Interviewer: The target is a bacterial cold shock domain-containing protein: MQTVVKKWFRDKDSGILDNGSGPDIIVLKADLVNCQFLKVGATVEFECHSGDQRIIAKKVKLAQQFKGTKQKNEQRKPKEFRYGVMT

The starting minibinder is: SSSDDDDKGEEAYRLAIKTAVDEAEKKLKAKGVSYSKEEIEADAYKIAKQNGLDTAKDIRENYENFVDAVAEDLIKKAKAKS

Here is the predicted structure of the unmutated complex.
Amino acid sequence: MQTVVKKWFRDKDSGILDNGSGPDIIVLKADLVNCQFLKVGATVEFECHSGDQRIIAKKVKLAQQFKGTKQKNEQRKPKEFRYGVMT
Amino acid sequence: SSSDDDDKGEEAYRLAIKTAVDEAEKKLKAKGVSYSKEEIEADAYKIAKQNGLDTAKDIRENYENFVDAVAEDLIKKAKAKS
Repeated sequence: MQTVVKKWFRDKDSGILDNGSGPDIIVLKADLVNCQFLKVGATVEFECHSGDQRIIAKKVKLAQQFKGTKQKNEQRKPKEFRYGVMT
Repeated sequence: SSSDDDDKGEEAYRLAIKTAVDEAEKKLKAKGVSYSKEEIEADAYKIAKQNGLDTAKDIRENYENFVDAVAEDLIKKAKAKS
């Protein structure tokens, strides 16, 4: 699943992921993969796990947001190709 | 109209990294761990990439987290060398 980091609390080594209209998803530093914290606004991939009264994110990692990956599909950005812009 | 503008973001990023390196060095010395600034800087670039810190603004907004992450990584490496 993917969502956006809503908050990160350095003093608690934890954060909150956006869940739309649902309850906030809790993320712990111990459950991060290949990163040490989450910047607010980053997109992450995670697995949802139901706790007591809360949704806990596990195996949380940064989504492929850096452009170097480019998704590897040949699909270009067709909206950027405009026929009549100059002529 | 200057063709040199491509490097302005990169220079700001490198400066932000170096500032964080100086702070991480202080934390490491407080823990009795010694690395050269070049070694700390190399680790800082790795940590920044791992955490998706692509701009100087990213580093500045996440400064304390970033410095802590760099220092923790190097302390861990120092223990592994012992």

Designer: All structures and outcomes described here are a structural model's predictions, plausible but unverified by measurement.

Interviewer: Is the binder variant N51D/G52K/D68N likely to gain or lose affinity for the target?

Designer: Likely to lose a great deal. In the parent sequence, our best binder so far, Asn51 hydrogen-bonds to the target's backbone at Gln36 and Phe37, Gly52 bonds through its backbone to target Lys39, and Asp68 pairs with target Arg10. The variant has no reliable binding arrangement, and any of these edits could be responsible.

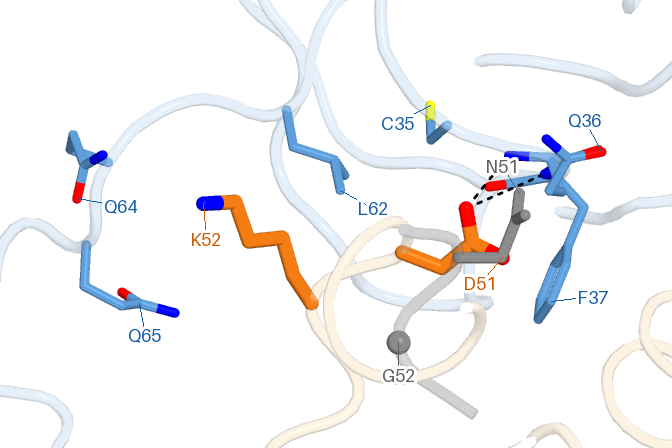
N51D and G52K near target Cys35, Gln36 and Phe37, with old side chains gray, new ones orange and target residues blue. Only one of the repeated predictions is pictured each time, with dashes for its possible hydrogen bonds; only those that persist from model to model count as bonds in the text.

Interviewer: After L53F/N65D/F66D, does the binder attach better?

Designer: No, it is predicted to attach far less well, with no dependable placement. The binder's Leu53 and Asn65 normally rest against target Phe37, which its Phe66 only grazes. Swapping that grazing ring for a charge may disturb the binder's own packing, though the effects are inseparable.

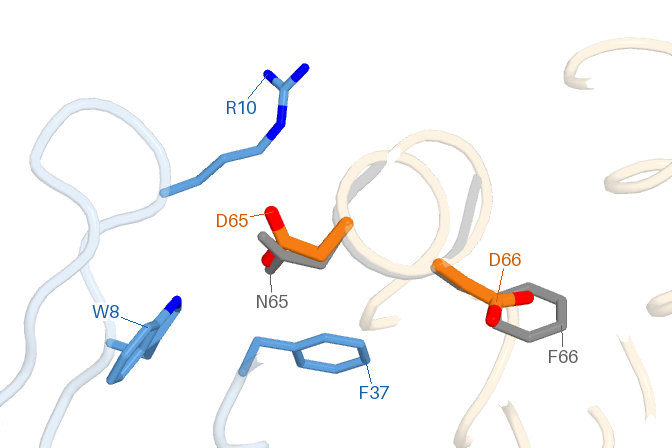
N65D and F66D overlaid on the parent sequence's pose, near target Trp8, Arg10 and Phe37.

Interviewer: Suppose I claim N51R/D58N/E64R binds better than the parent sequence. Do you agree?

Designer: I disagree; modelled binding is far worse, and the docking uncertain. Besides replacing Asn51, it removes the acids that form salt bridges with target Lys39 and Arg10. The binder's new Arg64 might also repel the latter.

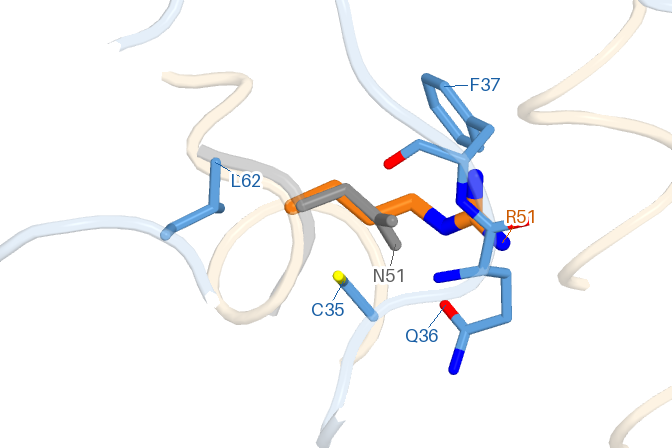
N51R overlaid on the parent sequence's pose, near target Cys35, Gln36 and Phe37.

Interviewer: What is your verdict on S34K/E64D/E72D: help, hindrance or neither?

Designer: Neither, by prediction, so the parent sequence stays. The binder shifts, and its shorter Asp64 still pairs with target Arg10, while its Lys27 approaches that same positive charge. Binder position 72 loses its salt bridge to target Lys29, suggesting that pairing is dispensable. Binder position 34 makes no lasting contact either way.

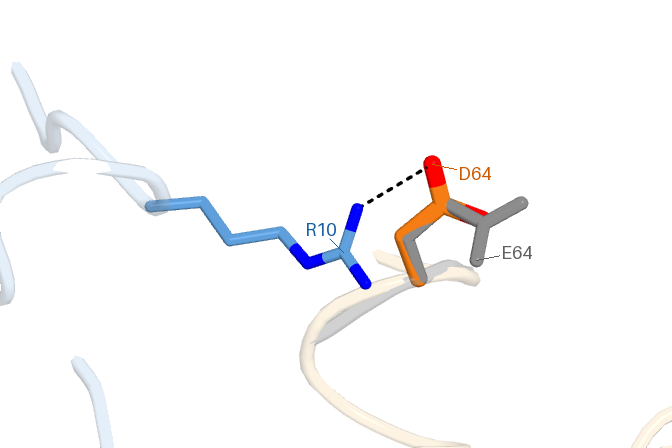
E64D beside target Arg10, with the old binder superimposed on the new pose.

Interviewer: Assess whether Q50Y/N51I gains or loses affinity.

Designer: It probably loses heavily, and no clear pose emerges. Both original amides, on the binder's second helix, hydrogen-bond to target Gln36. Isoleucine's side chain cannot form hydrogen bonds, so losing Asn51's hold on the target backbone is a plausible cause, although the bulky tyrosine may contribute.

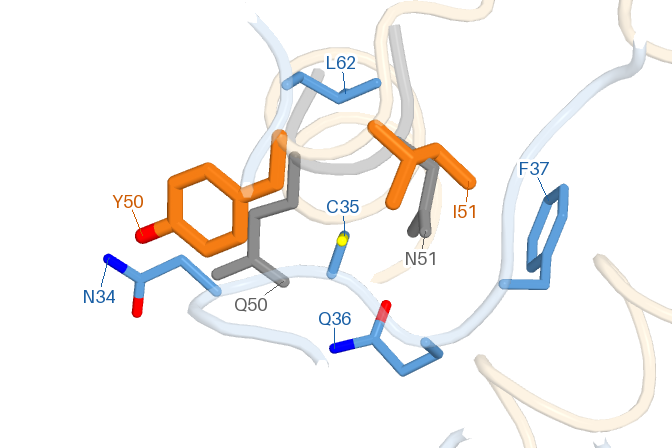
Q50Y and N51I overlaid on the parent sequence's pose, near target Asn34, Gln36 and Phe37.

Interviewer: Does G52A/N65G/D68L make the binder attach better?

Designer: No, expect much weaker attachment, without a trustworthy pose. Alanine may strain the binder loop that meets target Lys39, glycine removes a side chain lying against target Arg10 and Phe37, and leucine cannot keep the salt bridge to that arginine. Their shares are unknown.

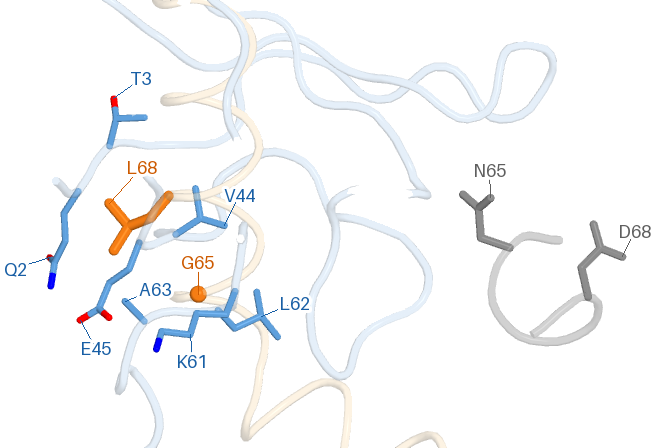
N65G and D68L overlaid on the parent sequence's pose, with target residues including Val44, Glu45 and Leu62.

Interviewer: My claim is that D4F/D7P is a better binder. Agree or disagree?

Designer: Agree, it is predicted to bind better, and it becomes the parent sequence. Neither position touches the target consistently, before or after, so contacts don't explain the gain. Proline can suit the start of a helix, but that is conjecture here.

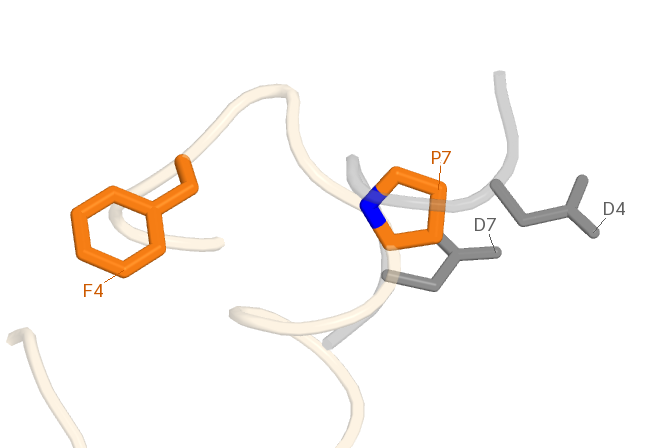
D4F and D7P, with no target residue close enough to draw.

Interviewer: Is L53K/N62Y/E64A a help, a hindrance or neither?

Designer: A large predicted hindrance, leaving the binder's placement unresolved. Its Leu53 and Asn62 ordinarily nestle against target Phe37 and Lys39. A new lysine there could bring repulsion, and tyrosine could crowd the site. Alanine also gives up the salt bridge to target Arg10.

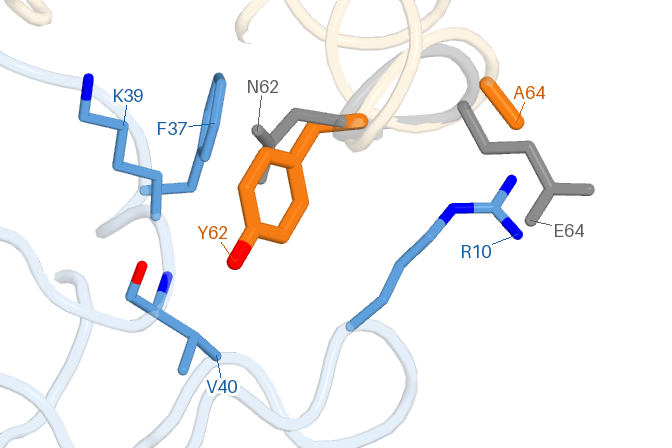
N62Y and E64A overlaid on the parent sequence's pose, near target Arg10, Phe37 and Lys39.

Interviewer: Is affinity likely to rise or fall with N51D/L53V/N65Q?

Designer: Likely to fall sharply. Binder Asp51 keeps the hydrogen bond to target Gln36's backbone but loses those to its side chain and to target Phe37's backbone. Aspartate lacks asparagine's hydrogen-bond donor, which may explain this. On the binder, the smaller Val53 also stops reaching target Lys39, while Gln65 preserves the old contacts. Binder Phe66 now leans on target Phe37, and binder Ala69 leaves target Gln36.

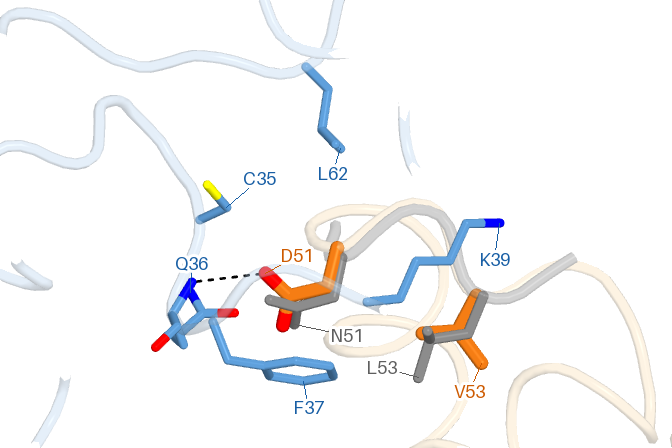
N51D and L53V near target Gln36, Phe37 and Lys39, with the old binder superimposed on the new pose.

Interviewer: With A42R/E64P/N65D, does it attach better than before?

Designer: No, about as before in the model, so these edits are dropped. The binder moves, its Pro64 touching target Arg10 without the former salt bridge and its Asp65 still lying against target Arg10 and Phe37. Its position 42 stays out of steady contact. This suggests N65D alone doesn't account for the L53F/N65D/F66D result.

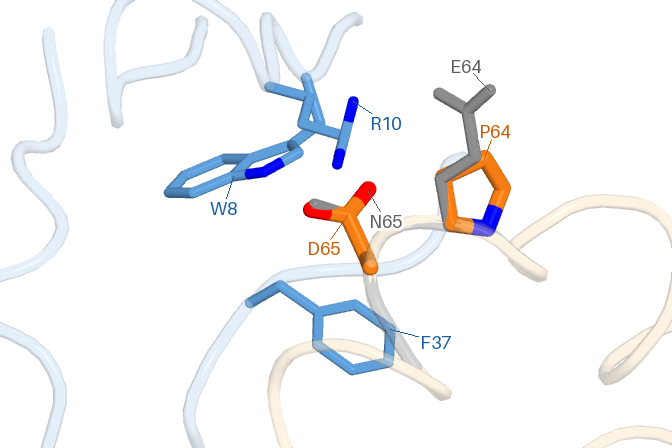
E64P and N65D near target Trp8, Arg10 and Phe37, with the old binder superimposed on the new pose.

Interviewer: Would you agree that G9A/E25R/E38D beats the parent sequence?

Designer: I agree; computed binding improves, and all three edits carry forward. They lie in the binder's first two helices, where neither old nor new residues steadily engage the target, so contacts offer no explanation. Alanine favors helices more than glycine does and might steady the fold.

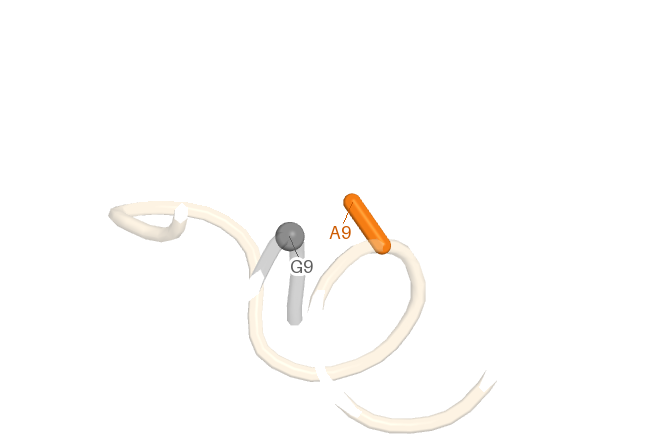
G9A, with no target residue within drawing distance.

Interviewer: Does K18R/T55S/E64P help binding, hinder it or do neither?

Designer: Neither, according to the prediction, and the parent sequence stands. Binder Pro64 again keeps contact with target Arg10 without the charge pairing, while binder Leu53 slips off target Lys39. The other two edits are conservative and make no persistent target contact.

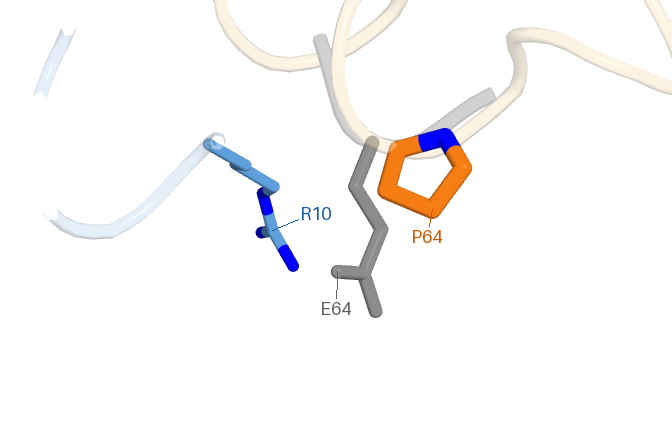
E64P beside target Arg10.

Interviewer: Should N65Y/A69S gain or lose affinity?

Designer: It is expected to lose substantially. Binder Tyr65 keeps its predecessor's partners and adds packing against target Trp8 and a hydrogen bond to its backbone. But binder Ser69 only brushes target Gln36 and Phe37, where alanine sits snugly. Binder Gln50 also loses a hydrogen bond to target Asn34, and binder Glu64 its packing against target Arg10. Perhaps the new contacts come at the cost of the central fit.

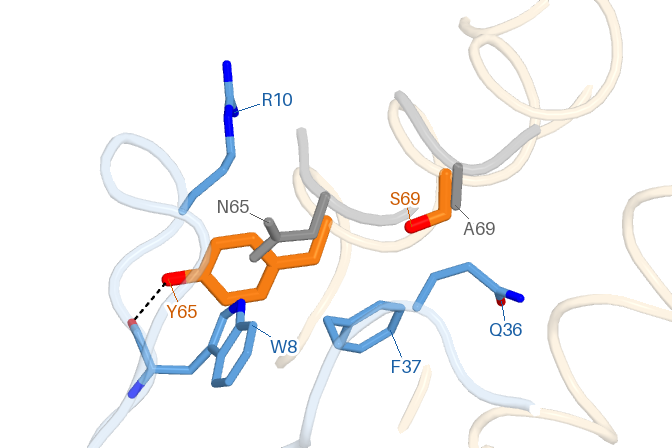
N65Y and A69S near target Trp8, Arg10, Gln36 and Phe37.

Interviewer: Is attachment any better after N65G/A69K?

Designer: No, it is modelled as far worse, with no convincing pose. Both positions on the binder's third helix normally meet target Phe37. Glycine may loosen that helix, and a long, charged lysine probably fits poorly in alanine's space.

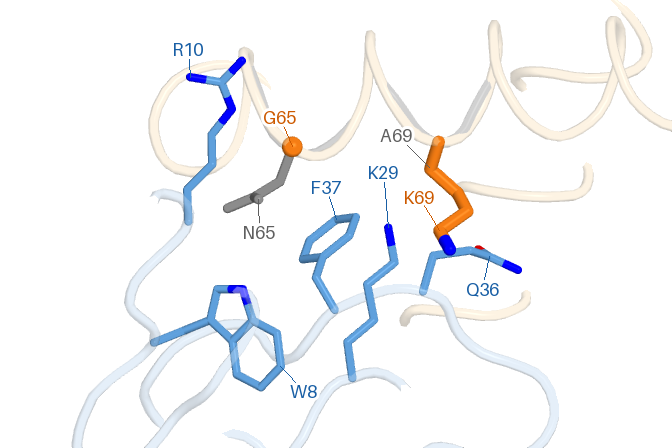
N65G and A69K overlaid on the parent sequence's pose, near target Arg10, Lys29, Gln36 and Phe37.

Interviewer: I claim D22P/E64P/S82Q is a better binder. Do you agree?

Designer: Yes, predicted binding is better, making this the parent sequence. The binder repositions, with its Pro64 against target Arg10, the salt bridge there gone, and its Gln50 no longer bonded to target Gln36. The other edited positions have no stable target contact. Contacts don't explain the gain, and E64P also appears in two neutral variants, so it can't take sole credit.

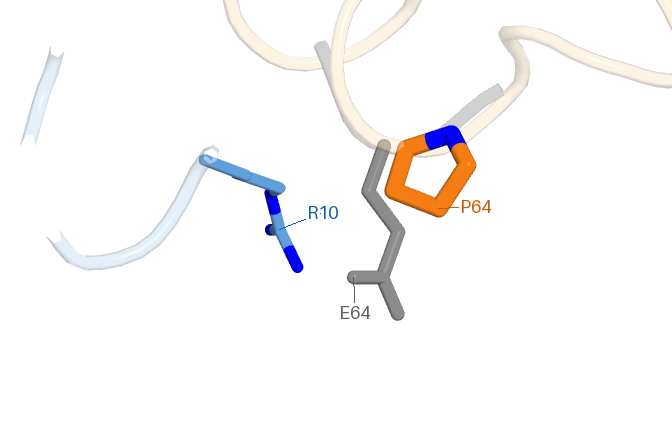
E64P next to target Arg10.

Interviewer: What is your verdict on N51V/E72Q?

Designer: A major hindrance to predicted binding. Binder Val51 touches target Phe37 but makes none of asparagine's hydrogen bonds, and binder Leu53 leaves that ring as the pose changes. Binder Gln72 loses the salt bridge to target Lys29. Since the E72D variant tolerates that loss, N51V is the likelier cause.

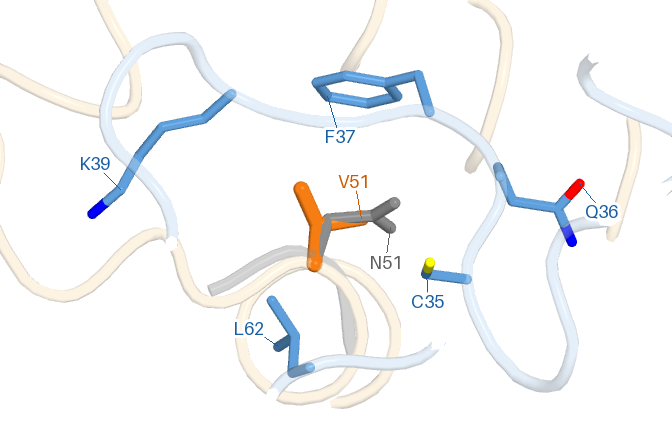
N51V near target Cys35, Gln36 and Phe37, with the old binder superimposed on the new pose.

Interviewer: Is A16Q/A42R/E61D likely to gain or lose affinity?

Designer: Likely neither; affinity probably holds, and the edits aren't kept. They fall one in each binder helix, none in regular contact with the target before or after. A shift restores binder Gln50's hydrogen bond to target Gln36, without evident benefit.

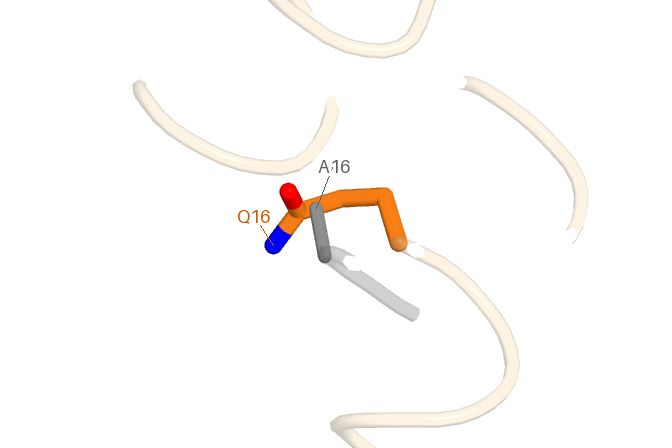
A16Q, with no target residue near enough to show.

Interviewer: Which design is best overall?

Designer: The one combining D4F/D7P, G9A/E25R/E38D and D22P/E64P/S82Q, predicted to bind far better than the start, with a confidently modelled interface: SSSFDDPKAEEAYRLAIKTAVPEARKKLKAKGVSYSKDEIEADAYKIAKQNGLDTAKDIRENYPNFVDAVAEDLIKKAKAKQ

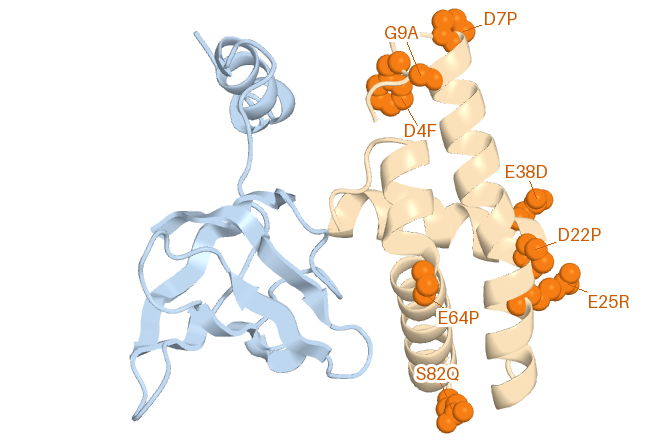
The final complex, with the target pale blue, the binder pale orange and side chains that differ from the start as orange spheres.

Interviewer: What does this target want from a binder?

Designer: The predictions favor close packing around target Phe37 and hydrogen bonds to the backbone there and at Gln36. Asparagine at binder position 51 supplies those bonds. Every variant replacing it fares far worse, though always alongside other edits. Around it, the favored binder keeps Gly52 in the loop, hydrophobic Leu53, modest polar side chains at 62 and 65, and small Ala69.

The target's surrounding positive charges meet binder acids, Asp58 for target Lys39 and Asp68 for target Arg10. Salt bridges from binder positions 64 and 72 appear optional, and proline is accommodated at 64.

The predictions argue against combinations that put lysine at binder positions 52, 53 or 69, tyrosine at 62 or 65, or glycine at 65. They favor preserving this central patch while varying positions outside it.